The target was an antitoxin Xre/MbcA/ParS toxin-binding domain-containing protein from Marinobacter.

Target sequence: MCESSRPHGEVRPKYISHTPYFALVPERPQETLFSRGMLEDVLSNPVTFVQWVRRGIPGDWLASLVGETGLEHEIAIALGMTSSQLRAACQADALDARTSENVLDLARLLSYCVSVWESHDQAVEWLSHPVHALADQIPMSLLDTFEGRRWLTEVLYKIEQGDFS

Starting nanobody, numbered sequentially along its chain: QVQLVESGGGLVRTGGSLRLSCAASGSGVTILSTKWYRQAPGLQREWIATIYRSLGPEYASSVEGRFTGSRENEETVYLYLNNLEPEDTAVYYCEVLINIDFQYYWGQGTQVTVSS

Here is the predicted structure of the unmutated complex.
Amino acid sequence: MCESSRPHGEVRPKYISHTPYFALVPERPQETLFSRGMLEDVLSNPVTFVQWVRRGIPGDWLASLVGETGLEHEIAIALGMTSSQLRAACQADALDARTSENVLDLARLLSYCVSVWESHDQAVEWLSHPVHALADQIPMSLLDTFEGRRWLTEVLYKIEQGDFS
Amino acid sequence: QVQLVESGGGLVRTGGSLRLSCAASGSGVTILSTKWYRQAPGLQREWIATIYRSLGPEYASSVEGRFTGSRENEETVYLYLNNLEPEDTAVYYCEVLINIDFQYYWGQGTQVTVSS
Repeated sequence: MCESSRPHGEVRPKYISHTPYFALVPERPQETLFSRGMLEDVLSNPVTFVQWVRRGIPGDWLASLVGETGLEHEIAIALGMTSSQLRAACQADALDARTSENVLDLARLLSYCVSVWESHDQAVEWLSHPVHALADQIPMSLLDTFEGRRWLTEVLYKIEQGDFS
Repeated sequence: QVQLVESGGGLVRTGGSLRLSCAASGSGVTILSTKWYRQAPGLQREWIATIYRSLGPEYASSVEGRFTGSRENEETVYLYLNNLEPEDTAVYYCEVLINIDFQYYWGQGTQVTVSS
């Protein structure tokens, strides 16, 4: 019988109040990354996912991801953008296909991370510090590549199943 | 089904103020962003403001300092038009992105008329 456990004993991470973006956008989702119904069907349905990647998703949706997560700086890095480039992308009517795919994949990973830790603050804390299962790399530093996001997904899956060995 | 209702237009004197409203309806609807546009007779439609759910607002230079957007709640956004001038006379439109799809929804427009 696998001894089921939540992601670890209580970790009381301090909210990272020094993030400049949080000073501008204080609102955070309760126990989820997104508001109710925020495109769960697209994120879980590969047909719809591919169709929207090819059409290009609205920059306003990227703006919503930034606002809901409070991770402007980190998202910019994950997308290979400066802060000004990220803000310009948020104003675009539609993102190009490559950017759209990266944004949706990142949103899916971040949503899963929050789901595993059952807390936005604990998810951000986990993303911000070295993780042994990732060869002591910081998860936030792996967000900029498909393989990095896939690796993070696999580690999160093992954590969710209670399998750290 | 999502329905978008604009209101708050009308006739006002120079220097006056109006509050425009853009409300979305539908089970579980949350407005993620609202873009405000206006179109005067014979002119191209002009973007004037973007009000985000979770980011600071943006304004066109032609209205910055006079117009202020705000969210009333998850389903309603306001645009306050202050110090109105005759050149602000136009049909005002809101375009919203909501949380259930990547589609934009448009209102039918509300007339603002500023008299001398």

All structures and changes in binding described here were predicted by computation, and none was checked by experiment.

## Mutant 1

T30I/L55M/Y104R was predicted to improve binding and became the best design so far. In CDR3, Y104 had packed on target P58 and hydrogen-bonded to target D60; arginine formed a salt bridge with that aspartate. I30 in CDR1 packed on target R36, while M55 in CDR2 kept the leucine's contact with target A63 but not G67. Binder K35 lost its own bridge to D60, and binder N99 its hydrogen bond to R36. No single change could be credited.

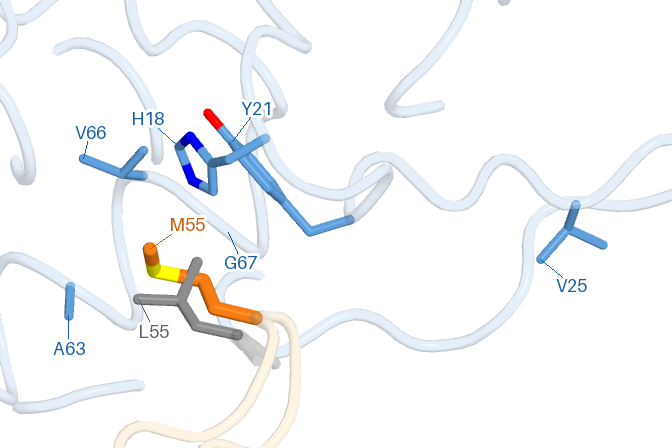
L55M near target A63, V66 and G67, with the old side chain gray, the new one orange and target residues blue. Each close-up shows one of several predicted models, with close polar atoms joined by dashes; the description keeps to bonds found in a majority of the models.

## Mutant 2

Computed binding fell sharply with L97F. The CDR3 leucine had packed on target P58, D60 and W61, and the phenylalanine lost P58 as the binder shifted. Binder K35 and T50 gained hydrogen bonds to target Q91, but I30, S33 and F102 each gave up packing. The larger ring apparently fitted poorly in this background.

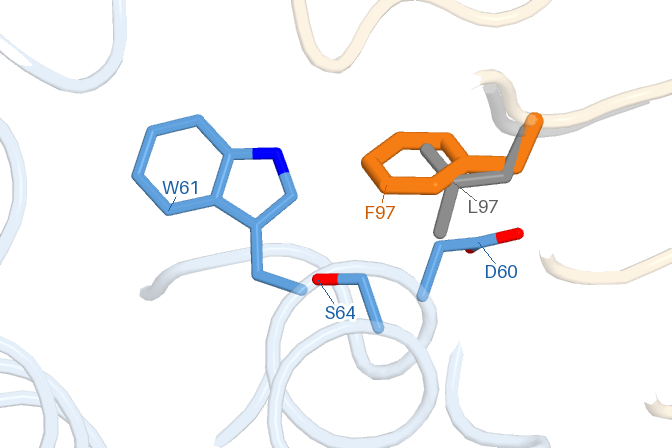
L97F, superposed, with target D60, W61 and S64.

## Mutant 3

N99F/F102M/R104N ranked far worse, and the model could not place it reliably on the target. N99 had only grazed the surface, but F102 had lain among hydrophobic target residues including L39, W52 and W61. Losing both that ring and the salt bridge from R104 to target D60 was a plausible cause.

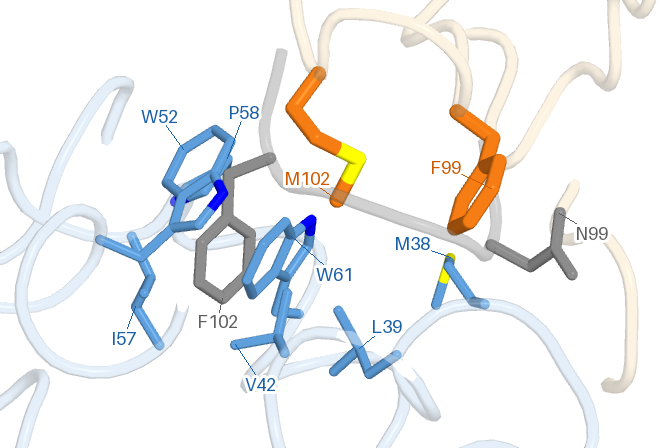
F102M and N99F with target M38, L39, W52 and W61.

## Mutant 4

L32I/S33F/R104E was much less likely to bind, by the model, and adopted a different pose. In CDR1, residue 32 moved from target L33 and S64 to A63, and F33 packed on target S64 without the serine's hydrogen bond to D60. The charge reversal at 104 removed the salt bridge to D60 and left the glutamate near target E68, where repulsion would be expected.

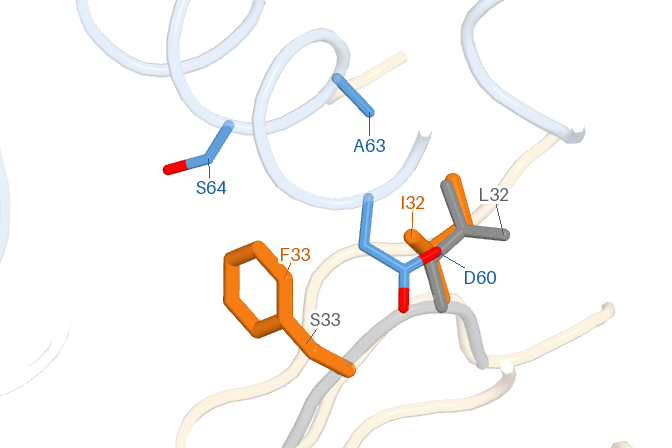
L32I and S33F, superposed, with target D60, A63 and S64.

## Mutant 5

Predicted binding was reduced by M55L/G56D/I100P. L55 still packed on target A63, D56 hardly reached target R87, and P100 lost the isoleucine's faint contact with target L39. The binder shifted and I30 left target R36, but these small differences did not clearly explain the decline.

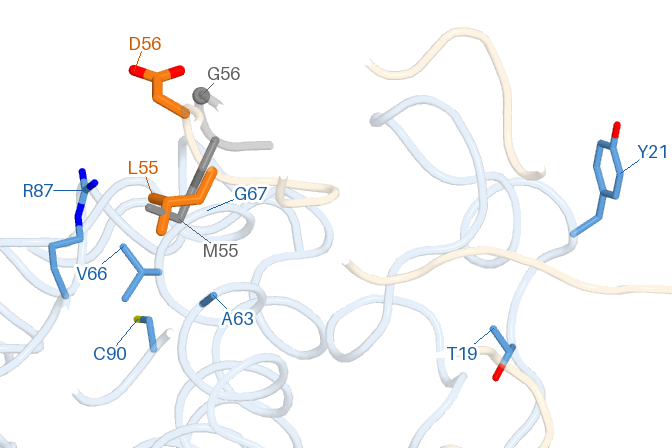
M55L and G56D with target A63, V66 and R87.

## Mutant 6

D101F was predicted to impair binding severely, leaving no credible pose. The CDR3 aspartate had only brushed target L39, so little direct contact was at stake. A bulky ring may have disturbed the loop beside binder F102.

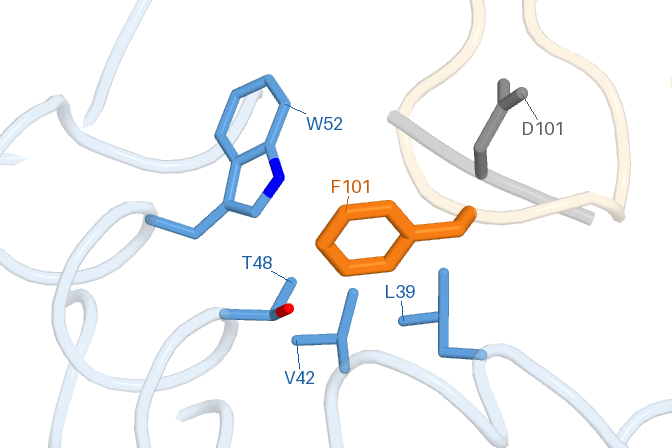
D101F, superposed, with target L39, V42 and W52.

## Mutant 7

With S33Y/G56L/E58L, computed binding dropped steeply and the pose became uncertain. Binder S33 had hydrogen-bonded to target D60, and E58 in CDR2 to target Q91, while G56 had made no stable contact. Leucine at 58 could not supply such a bond, and tyrosine may have been too large for position 33.

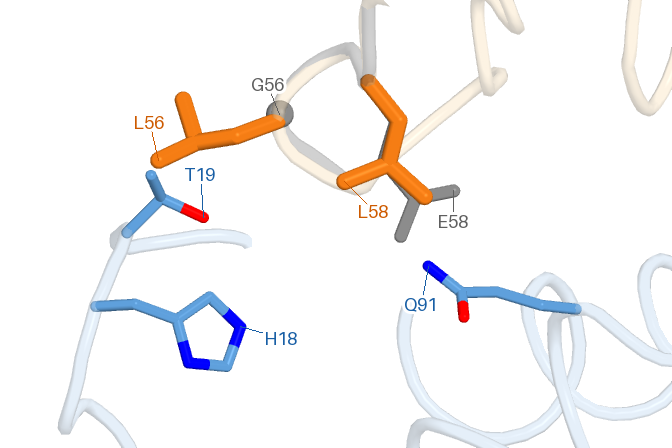
E58L and G56L, superposed, with target H18, T19 and Q91.

## Mutant 8

Y52W/G56A/E58D/L97F ranked better and was carried forward. The binder shifted, and its new W52 kept the tyrosine's contact with target A63 while trading D60 for C90 and Q91. D58 retained the hydrogen bond to Q91 and added a salt bridge to target R87, which also bonded to the A56 backbone. Binder K35 and T50 engaged Q91, although R53 lost its bridge to target E68, and I30 and S33 lost packing.

F97 packed on target P58 and D60. Since L97F alone had ranked far worse, its effect seemed to depend on the accompanying CDR2 changes, which may have secured the shifted pose.

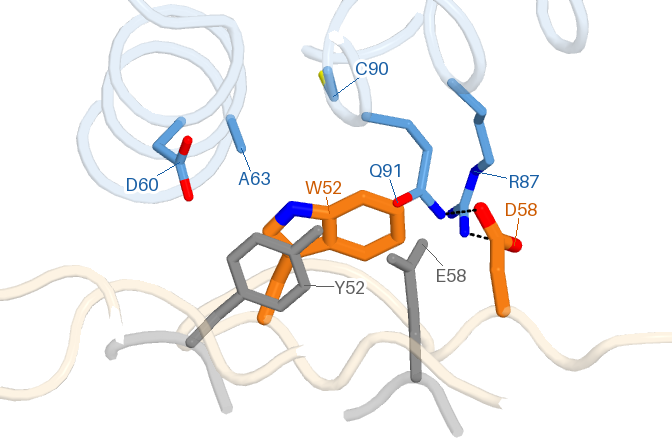
Y52W and E58D with target A63, R87, C90 and Q91.

## Mutant 9

S33K/T50Q/F97N/F102V greatly reduced predicted binding, and no dependable complex emerged. Binder S33 and T50 had hydrogen-bonded to target D60 and Q91, respectively. F97 had packed on target P58 and D60, and F102 on M38 and W61. Removing both rings probably cost much of the hydrophobic packing, though the changes could not be separated.

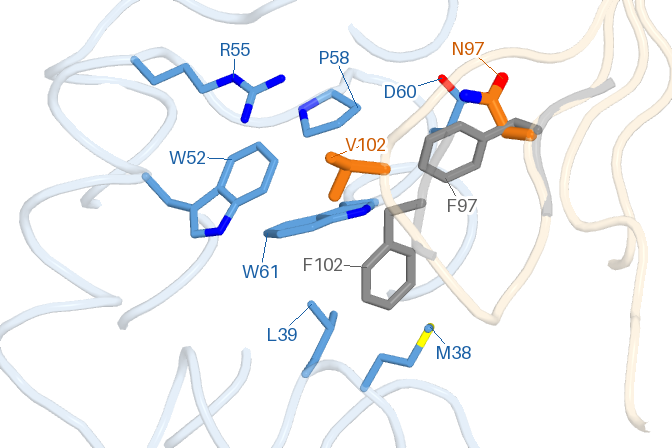
F102V and F97N, superposed, with target M38, P58, D60 and W61.

## Mutant 10

The model ranked D58E/D101I/R104P far worse and gave it no reliable pose. Proline removed the arginine's salt bridge to target D60 and its packing on D93, and may have strained the backbone. The longer acid at 58 could have upset the bonds to target R87 and Q91, whereas D101 had had no stable contact to lose.

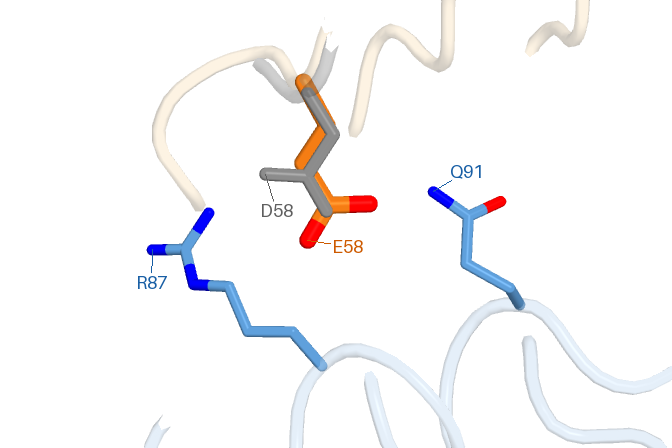
D58E, superposed, with target R87 and Q91.

## Mutant 11

Computed binding went down with D58T/N99L/I100V. Neutral threonine scarcely reached target R87 and Q91, and the A56 backbone also lost its bond to R87. L99 packed on target L33 and M38 more than the asparagine had, while residue 100 stayed clear of the target. The added packing apparently did not offset the lost polar contacts.

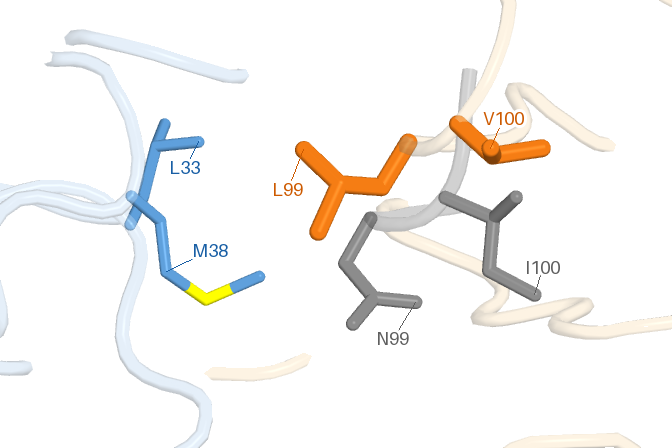
N99L and I100V with target L33 and M38.

## Mutant 12

D58K alone made the nanobody far less likely to bind, by the model. Lysine lost the salt bridge to target R87 and only grazed Q91. As the pose shifted, binder T50 left Q91 and binder W52 left target C90; gains elsewhere, including a restored bridge from R53 to target E68, did not compensate. The result suggested that an acid facing R87 helped hold CDR2 in place.

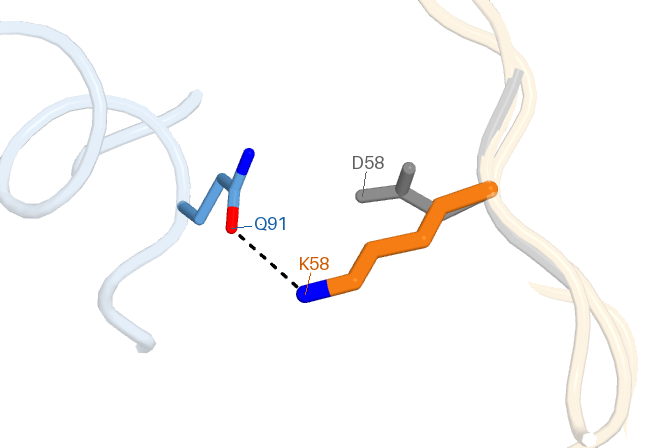
D58K, superposed, with target Q91.

## Mutant 13

S54R/D58E/F97L/N99R was predicted to impair binding and docked differently. Binder residue 54 moved from target G67 to salt bridges with D60 and D93, and the previously peripheral residue 99 also bridged to D60. E58 left target R87 and Q91 for S35 and R36, while residue 97 left target P58 and D60 for G67. The added arginines may have drawn the binder toward the target's acids at the expense of a better overall fit.

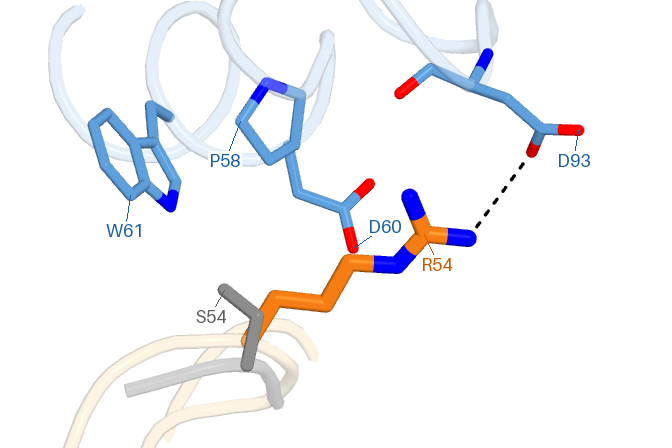
S54R, superposed, with target P58, D60, W61 and D93.

## Mutant 14

Predicted binding was improved by D101G, which became the best design so far. Neither residue touched the target steadily. Binder F102 lost target M38 and now lay against L39, W52 and W61, while binder E95 came close to the like-charged target D93. The contacts did not clearly explain the gain. Glycine may have let the loop seat F102 better, consistent with the poor ranking of mutants carrying phenylalanine or isoleucine at 101.

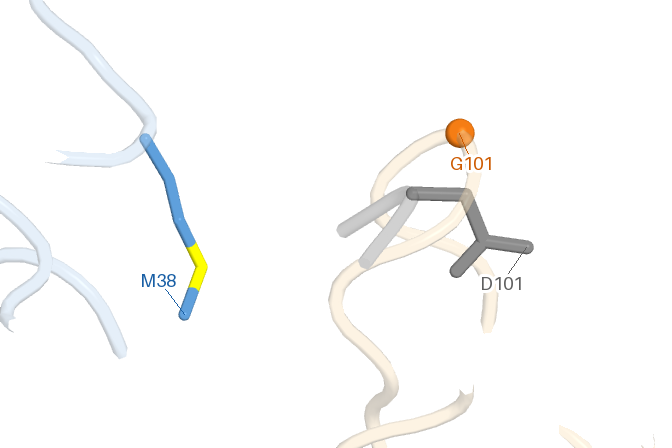
D101G with target M38.

## Mutant 15

F102L sent computed binding sharply down. Leucine kept target W61 and reached M38, but lost L39 and W52. Because this change stood alone, it gave the clearest evidence that the hydrophobic patch favored a broad aromatic ring, in agreement with the earlier mutants carrying methionine or valine there.

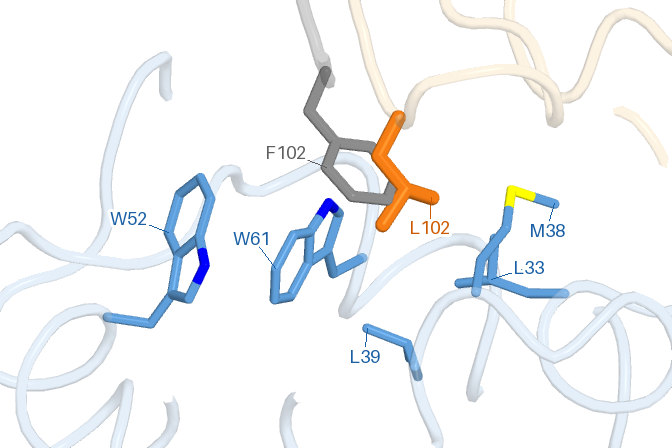
F102L with target M38, L39, W52 and W61.

## Mutant 16

I30L/S33N/W52I/S54N ranked much worse. N33 preserved the hydrogen bond to target D60, N54 bonded to the backbone of target G67, and L30 lost only marginal contacts. Isoleucine at 52 kept target A63 but not C90 or Q91, suggesting that it was too small to replace tryptophan. In the shifted pose, binder K35, R53 and M55 lost target D93, E31 and A63, respectively, although the latter two found new packing.

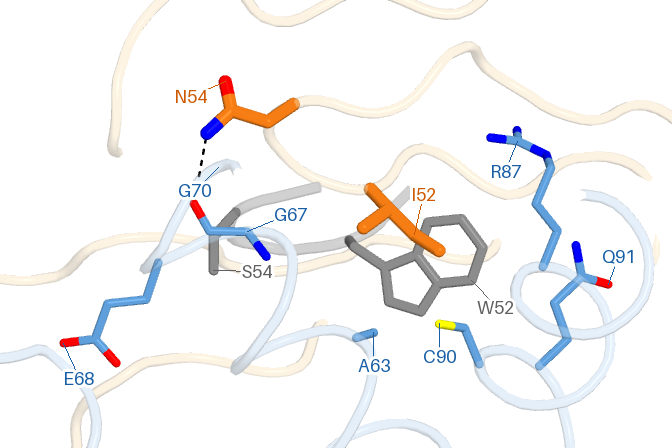
W52I and S54N with target A63, G67, C90 and Q91.

## Mutant 17

A large loss of binding was predicted for R53Y/P57W/F97I/R104Y, with no trustworthy pose. Binder R53 had hydrogen-bonded to the backbone of target E31, P57 had just touched target R87, and F97 had packed on target P58, D60 and W61. Tyrosine at 104 could not replace the salt bridges to target D60 and D93, a likely but unisolated contribution.

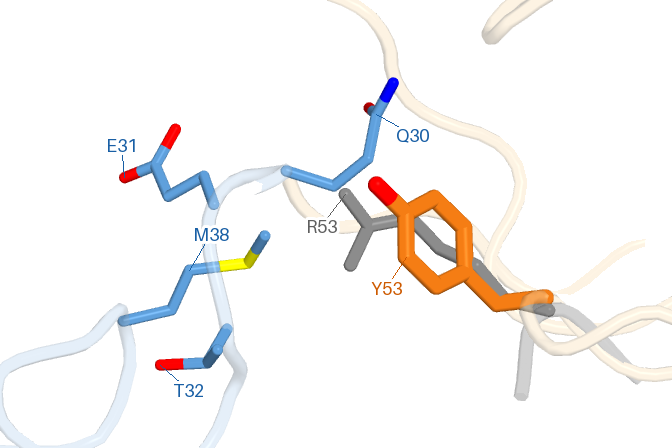
R53Y, superposed, with target Q30, E31, T32 and M38.

## Mutant 18

With L32F, predicted binding was greatly reduced. Leucine had packed on the target's loop residues L33 and M38, whereas phenylalanine lay against helical S64 and E68. The binder shifted, separating R53 from target E31 and F97 from target P58. As with isoleucine earlier, the replacement left L33, suggesting that this site suited the shape of leucine.

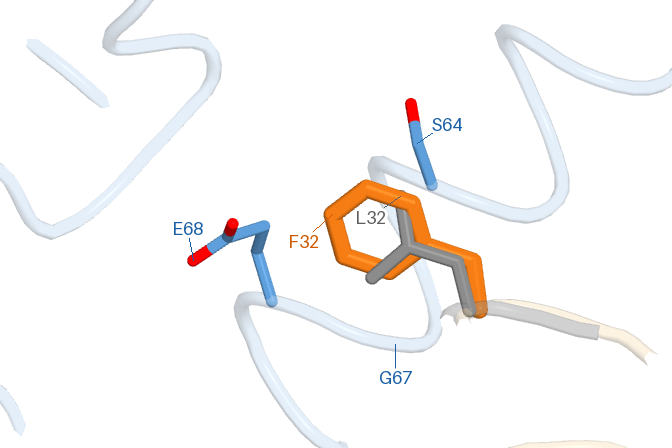
L32F, superposed, with target S64, G67 and E68.

## What the predictions favored

The best design overall was mutant 14, which carried T30I/Y52W/L55M/G56A/E58D/L97F/D101G/Y104R. It ranked far better than the starting nanobody and had a confidently predicted interface.

Final sequence: QVQLVESGGGLVRTGGSLRLSCAASGSGVIILSTKWYRQAPGLQREWIATIWRSMAPDYASSVEGRFTGSRENEETVYLYLNNLEPEDTAVYYCEVFINIGFQRYWGQGTQVTVSS

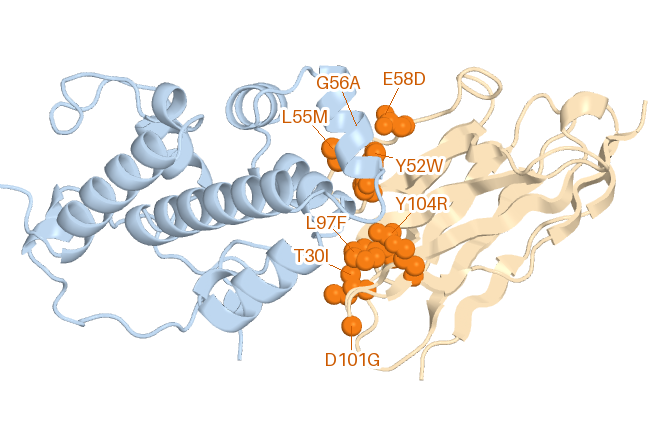
The final complex, with the target pale blue, the binder pale orange and side chains that differ from the start as orange spheres.

In CDR3, the predictions favored phenylalanine at 102 against target L39, W52 and W61, glycine at 101, and arginine at 104 between target D60 and D93. In CDR2, they favored aspartate at 58 facing target R87 and Q91, and tryptophan at 52 across target A63, C90 and Q91, supported by binder K35, T50 and M55. Phenylalanine at 97, on target P58, D60 and W61, was favored only alongside the CDR2 changes. In CDR1, the preferred residues were leucine at 32 against target L33 and M38, and a small serine at 33 bonding to target D60.

The clearest changes to avoid were an aromatic ring at 32 or 101, a positive charge at 58, and loss of the ring at 102. Replacing S33, W52 or R104 also accompanied reduced predicted binding, though always together with other changes.